Q: How can an antibody hold a site that mixes greasy, tyrosine-rich strands with loops bearing both positive and negative charges?

A: It has to cover the nonpolar surface without stranding charged groups away from water or a partner. Here the target is a bacterial RHS repeat domain-containing protein, possibly just one domain. All structures and binding changes are computed, and none is confirmed by measurement.

Q: The target sequence is: MRRQTDATGRRTAYEYDAYGRLTTLTNENGENYRFRYDVLDRVTEQTDPGGSRRAYGYNALNAVTAVIYGG

The starting antibody Fv is: VH: QVQLVESGGGLVQPGGSLRLSCAASGLTISNDYMNWVRQAPGKGLEWVSVIYRTGSTYYADSVKGRFTISRHNSKNTLYLEMNSLRPEDTAVYYCARESRSSGTVSFVWGQGTTVTVSS VL: DIQLTQSPSSLSASVGDRVTITCQASQDGFSILNWYQQKPGKAPKLLIYDATKLETGVPSRFSASGSGTDFTFTISSLQPEDIATYYCQHINLVRPGGYTFGGGTKVEIK

Predicted complex (target, then binder):
Amino acid sequence: MRRQTDATGRRTAYEYDAYGRLTTLTNENGENYRFRYDVLDRVTEQTDPGGSRRAYGYNALNAVTAVIYGG
Amino acid sequence: QVQLVESGGGLVQPGGSLRLSCAASGLTISNDYMNWVRQAPGKGLEWVSVIYRTGSTYYADSVKGRFTISRHNSKNTLYLEMNSLRPEDTAVYYCARESRSSGTVSFVWGQGTTVTVSS
Amino acid sequence: DIQLTQSPSSLSASVGDRVTITCQASQDGFSILNWYQQKPGKAPKLLIYDATKLETGVPSRFSASGSGTDFTFTISSLQPEDIATYYCQHINLVRPGGYTFGGGTKVEIK
């Protein structure tokens, strides 16, 4: 079910872990995005609303070398 | 009250080295992301480097391999070590604290220190 | 890397005019967009954070809107003290090192 546009101007909400890394973003429609990180603070997994997932791999130069979709 | 004071700027020849300092008060630098941002004369703002709460460091491509960001937690001081300096590194260098808290991300800026790279 | 295109690069307007500056990110993401005012010889001053929120003590003639890739900053009635250069700033909250400034907009009074 798609939410109607909200004229009240609901704001994006941000949740952070103890290291200041974004763990959850809740958009103006109440939809959650979730994130996990490696020890170098590089995002390794993103979970979209509805449960779809993206996993990221990196090389030694911090370039993304793999994106794996799941869900 | 948060205050950031940069120092260590000056005139240096191309190929030279310089170390900038940023003394912090009213915050503990290891609790925040700390940034360097520069501005060449008459030009826009350019992000240079960040050190994360974890100690991870990242750099703009224009300075990678030549600049090193670091901190000394007990001195509450951020550093930027600049090597192999070029004329295009001439700029005012700002230290900036990046706070990440619920609902906001903001920079608190120092006053800047001027680096001039000229023969 | 994200490109942040700020337009126009300069403008000249009369006192009381409505001024609009735009900022366009090359891709959508999990990010914060801020707006700064900078006067010569001074550090940037935060006016708007998280795309739309007015910083404490900033006059209400300043406002901003937008989300995703397209962002707009407005001065509803330009005042003489608003002569400055304005910058947007994009911060990627999940990609390391994802910090970008727009090229700036120099605002002058006719």

How are residues named?

A: Numbering is sequential along each chain rather than by an antibody scheme. Antibody residues carry VH or VL; all others are the target's.

Q: VH Arg53 rests against Tyr19 and Gly20, and VH Arg100 against Tyr16. True or false: VH Arg53Leu with VH Arg100Thr would outperform the starting design.

A: False, it is predicted to underperform badly. No reliable pose emerges. Shorter, neutral side chains may lose the arginines' contact with the tyrosines, but neither substitution can be blamed alone.

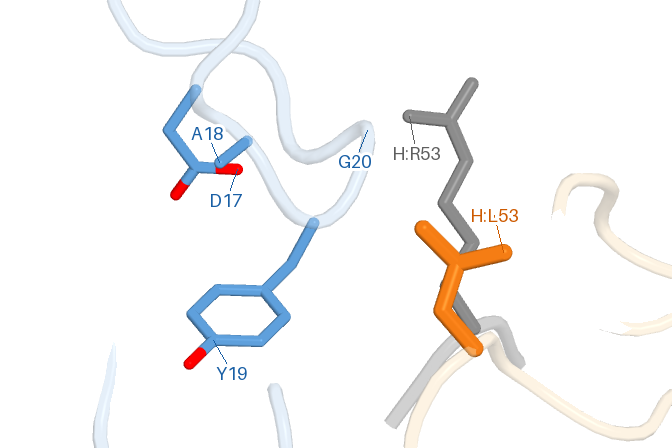
VH Arg53Leu laid onto the earlier pose near Tyr19 and Gly20, with the old side chain gray, the new one orange and target residues blue. Here and below, any dashes link polar atoms that lie close in one sampled model; some don't hold up in repeat predictions, and the text doesn't count them.

Q: VH Ser101 grazes Tyr16, and VL Pro96 lies against Arg42. Is VH Ser101Arg with VL Pro96Asn expected to enhance or reduce affinity?

A: Neither is expected, so the starting design stays. The arginine still only grazes Tyr16. The asparagine meets Asp41 and hydrogen-bonds to its backbone, while VL Val94 loses Leu22. Gains and losses may cancel.

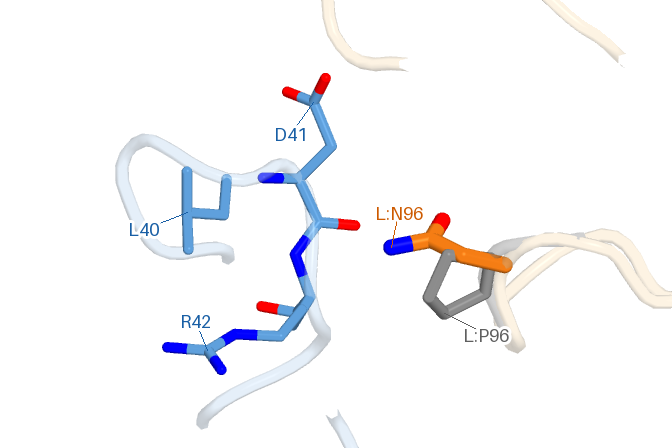
VL Pro96Asn beside Leu40, Asp41 and Arg42.

Q: VH Arg100 touches Tyr16, and VL Phe30 sits on Tyr33, Phe35 and Gln46. What do VH Arg100Lys and VL Phe30Asp together do to predicted affinity?

A: They are predicted to reduce it sharply, and the pose is uncertain. Putting a carboxylate on an aromatic patch is plausibly costly, though the lysine may contribute.

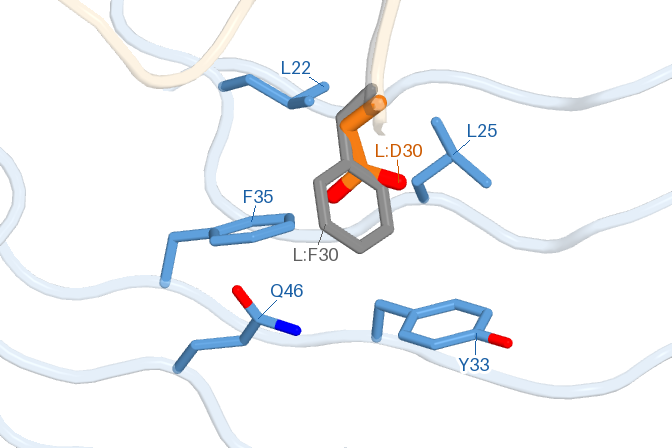
VL Phe30Asp laid onto the earlier pose near Tyr33, Phe35 and Gln46.

Q: VL Ile32 contacts Tyr14. Would VL Ile32Thr be expected to raise or lower binding?

A: It is predicted to leave binding about the same, and it is not kept. Threonine gives up Tyr14 and merely brushes Arg2, suggesting that isoleucine's contact adds little.

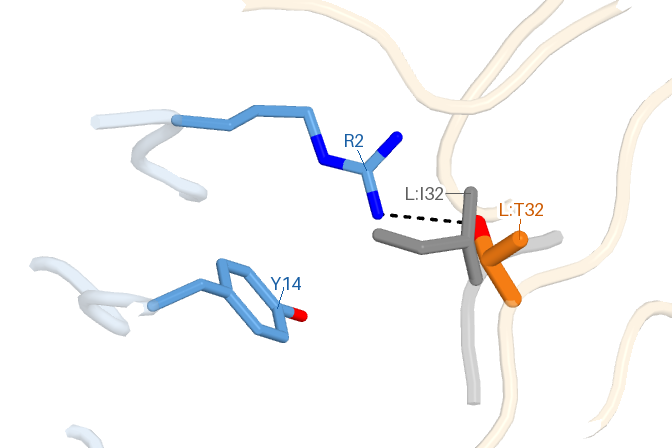
VL Ile32Thr with Arg2 and Tyr14.

Q: VH Ser56 hydrogen-bonds to Asp41, and VL Val94 nestles against Leu22 and Phe35. With VH Ser56Ala and VL Val94Tyr, is the antibody predicted to lose grip?

A: Yes, its predicted grip loosens greatly, with no trustworthy pose. Tyrosine may be too bulky for valine's place, but the serine's hydroxyl disappears at the same time.

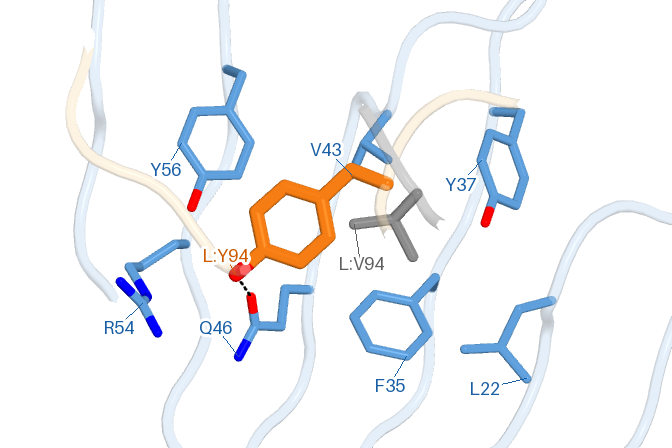
VL Val94Tyr among Leu22, Phe35, Tyr37 and Val43.

Q: VH Gly103 skims Tyr14, and VL Asp28 has no lasting target contact. True or false: VH Gly103Arg with VL Asp28Glu would outperform the starting design.

A: True, by prediction, and this becomes the best design so far. Neither new side chain touches the target steadily, so the contacts do not explain the gain.

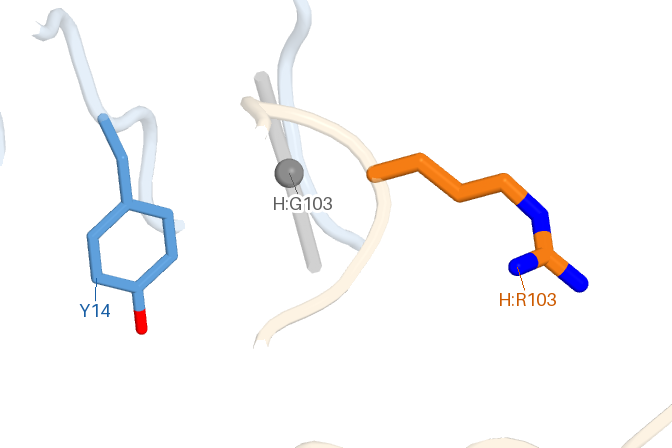
VH Gly103Arg with Tyr14.

Q: VH Thr54 touches Tyr19 and Asp41, hydrogen-bonding to the latter. VL Asp50 touches and hydrogen-bonds to Tyr14. Is VH Thr54Arg with VL Asp50Glu expected to enhance or reduce affinity?

A: The pair is expected to enhance it, and both carry forward. The arginine keeps both neighbors and forms a salt bridge with Asp41, despite nearing positively charged Arg21. The glutamate stays against Tyr14 without the hydrogen bond. VH Ser56 gains a hydrogen bond to the Leu40 backbone, and VH Val105 replaces VH Arg100 on Tyr16. The salt bridge is a plausible cause, though it is not isolated.

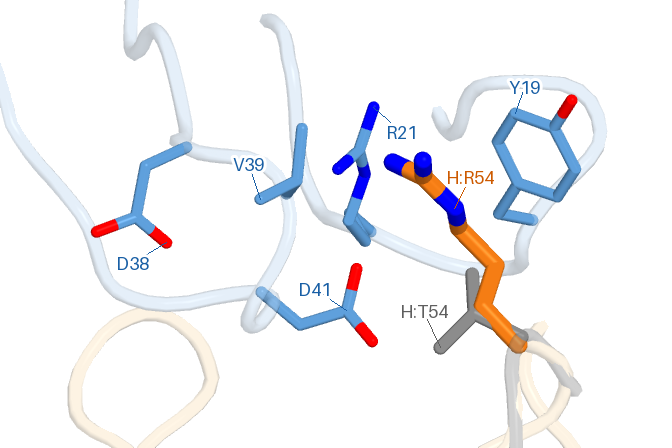
VH Thr54Arg near Tyr19, Arg21 and Asp41.

Q: VH Ser102 makes no steady contact, while VL Val94 meets Leu22 and Phe35. What do VH Ser102Met and VL Val94Leu do to computed affinity?

A: They reduce predicted affinity and are dropped. Methionine only brushes Tyr16, and leucine keeps Phe35 but trades Leu22 for Val43. Branching next to the backbone, as in valine, may fit better, though the methionine could also matter.

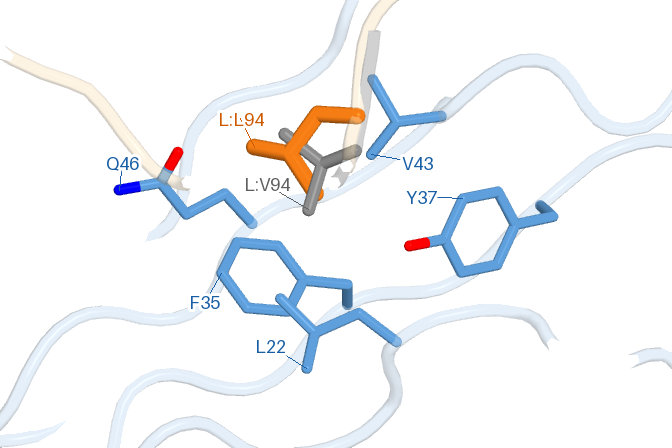
VL Val94Leu among Leu22, Phe35 and Val43.

Q: VH Ser56 touches Leu40 and hydrogen-bonds to its backbone and to Asp41. VL Leu93 lies on Tyr14 and Leu22. Would VH Ser56Leu with VL Leu93Glu be predicted to raise or lower binding?

A: The pair is expected to lower it, and by a lot. No dependable pose results. Burying glutamate against nonpolar neighbors is a likely cost, but it cannot be separated from the serine's replacement.

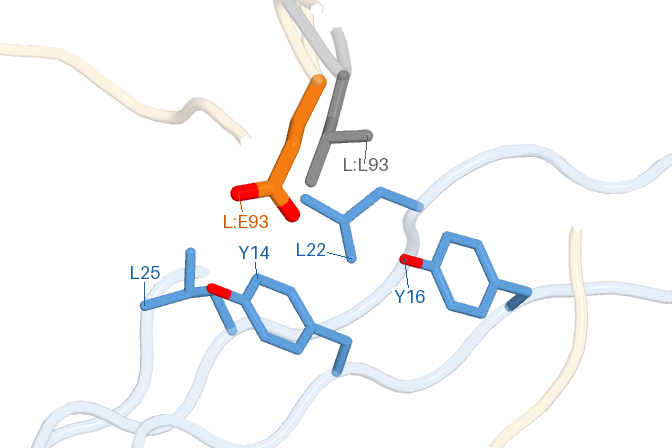
VL Leu93Glu laid onto the earlier pose near Tyr14 and Leu22.

Q: VL Arg95 makes only glancing contact with Val43, Tyr58 and Val64. Would the VL Arg95Phe variant be expected to lose grip?

A: No, its modelled grip tightens, making it the best design so far. Phenylalanine settles against Val43, Tyr56 and Val64. This lone substitution suggests that the hydrophobic patch prefers a ring to a flexible, charged chain.

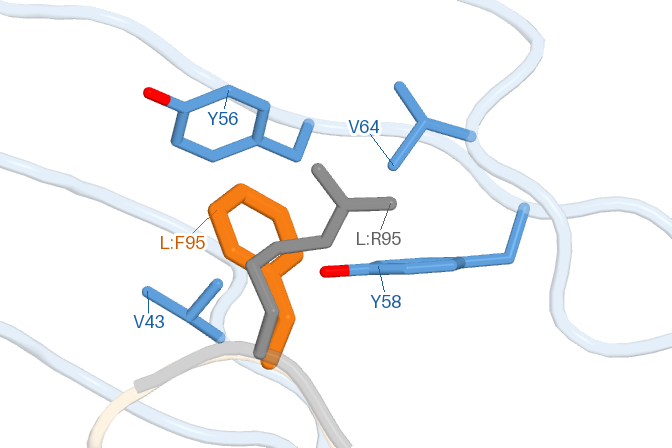
VL Arg95Phe with Val43, Tyr56, Tyr58 and Val64.

Q: With VL Phe95 on those three residues, true or false: VL Phe95Thr would outperform the best design so far.

A: False, it is predicted to underperform, so phenylalanine stays. Threonine holds no steady contact and is probably too short to reach the patch.

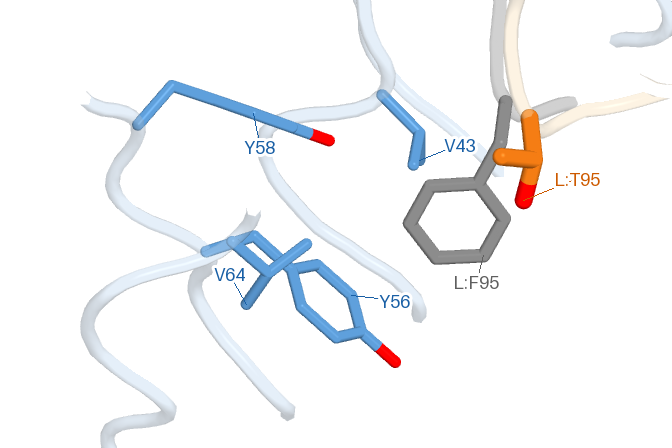
VL Phe95Thr with Val43, Tyr56, Tyr58 and Val64.

Q: VH Ser56 touches and hydrogen-bonds to both Leu40 and Asp41, and VL Phe95 covers its patch. Is VH Ser56Gly with VL Phe95Glu predicted to enhance or reduce affinity?

A: A large reduction is expected. Glycine scarcely reaches Leu40, glutamate makes no lasting contact, and VH Tyr33 loses a hydrogen bond to the Tyr19 backbone. Vacating two contact sites at once probably explains it.

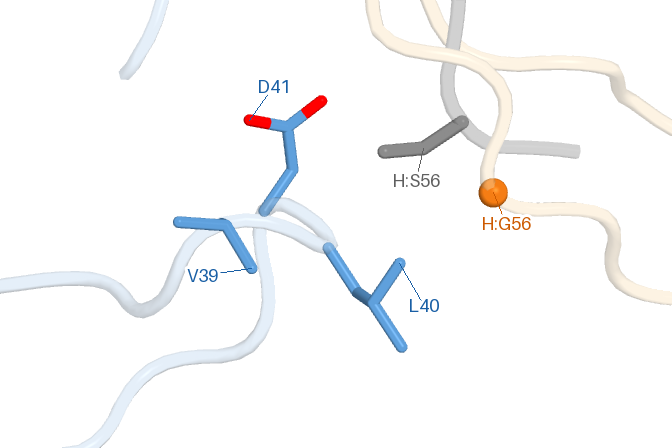
VH Ser56Gly beside Val39, Leu40 and Asp41.

Q: VH Ser56 still engages Leu40 and Asp41, while VL Lys53 has no steady partner. What do VH Ser56Ile and VL Lys53Trp do to modelled affinity?

A: They raise predicted affinity, and both are kept. Isoleucine lies against Leu40 and Asp41 without the hydrogen bonds, and tryptophan rests on Arg11. VH Arg54 now hydrogen-bonds to the Val39 backbone, the VH Arg103 backbone hydrogen-bonds to Arg11, and VH Arg100 retakes Tyr16 from VH Val105. A cation–π attraction between Arg11 and the tryptophan may help. The credit cannot be divided, but the serine's hydrogen bonds appear dispensable here.

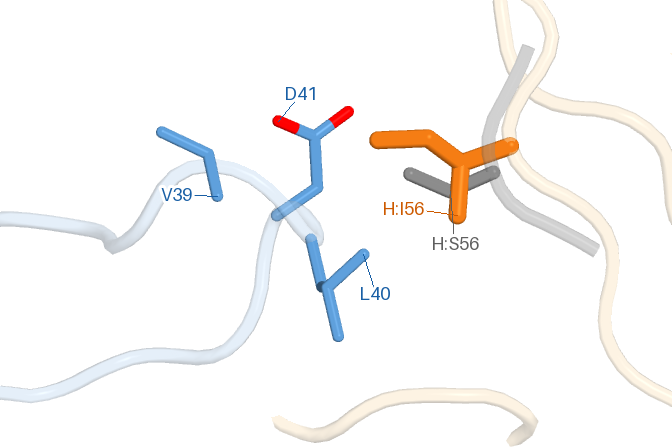
VH Ser56Ile beside Val39, Leu40 and Asp41.

Q: VL Val94 now contacts Leu22, Phe35, Tyr37 and Val43, with a backbone-to-backbone hydrogen bond to Val43. Would VL Val94Ile be expected to raise or lower binding?

A: Neither is predicted, and valine stays. Isoleucine preserves all those contacts, probably because it branches like valine. Elsewhere, VL Phe30 gains Leu25, while VH Arg103 nears the like charge of Arg11.

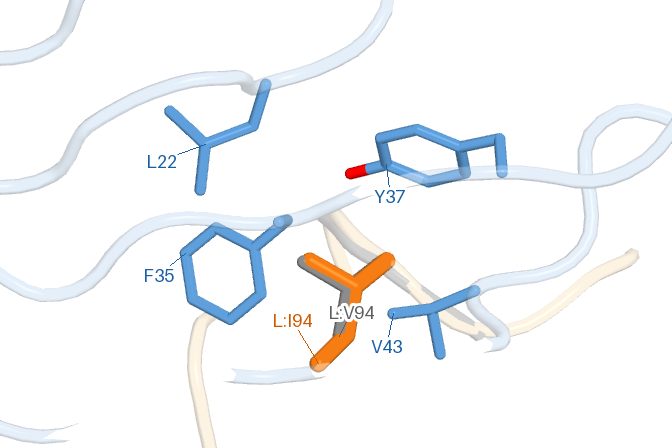
VL Val94Ile among Leu22, Phe35, Tyr37 and Val43.

Q: VL Phe95 now covers Val43, Tyr56, Tyr58 and Val64. Would the VL Phe95Arg variant be expected to lose grip?

A: Yes, its predicted grip loosens, so it is not kept. Arginine retains only Val64, and VH Arg103 again approaches Arg11. Length alone seems no substitute for the ring.

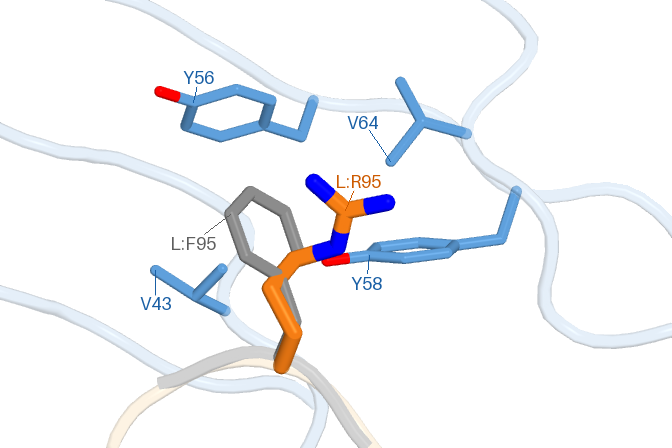
VL Phe95Arg with Val43, Tyr56, Tyr58 and Val64.

Q: Which design is best overall?

A: The one combining VH Thr54Arg, Ser56Ile and Gly103Arg with VL Asp28Glu, Asp50Glu, Lys53Trp and Arg95Phe. It is predicted to bind far better than the start, with a confidently modelled interface.

Its sequence is: VH: QVQLVESGGGLVQPGGSLRLSCAASGLTISNDYMNWVRQAPGKGLEWVSVIYRRGITYYADSVKGRFTISRHNSKNTLYLEMNSLRPEDTAVYYCARESRSSRTVSFVWGQGTTVTVSS VL: DIQLTQSPSSLSASVGDRVTITCQASQEGFSILNWYQQKPGKAPKLLIYEATWLETGVPSRFSASGSGTDFTFTISSLQPEDIATYYCQHINLVFPGGYTFGGGTKVEIK

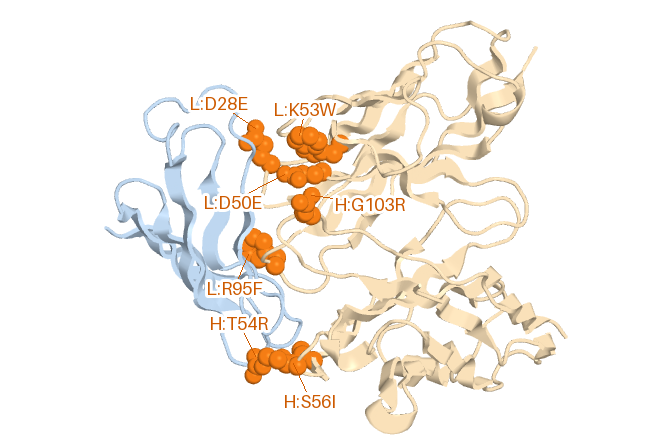
The final complex, with the target pale blue, the antibody pale orange and side chains differing from the start as orange spheres.

Q: What does this target want from a binder?

A: The predictions favor nonpolar cover for its strands. The clearest case is an aromatic ring at VL 95, over Val43, Tyr56, Tyr58 and Val64. Beside it, VL 94 suits valine or isoleucine, while VL Leu93 and VL Phe30 cover neighboring hydrophobic surface.

Around the loops, they favor arginine at VH 54 pairing with Asp41, and isoleucine at VH 56 against Leu40. Arg11 is met by VL Trp53 and a salt bridge from VL Glu50. VH Arg53 and VH Arg100 lie on tyrosines, and VH Tyr33 and VH Tyr58 hydrogen-bond to loop backbone. Support for these comes from paired substitutions or modelled contacts alone.

The predictions disfavor threonine or arginine at VL 95. Less certainly, they warn against acids at VL 30, 93 and 95, leucine or tyrosine at VL 94, and replacing VH Arg53 or VH Arg100.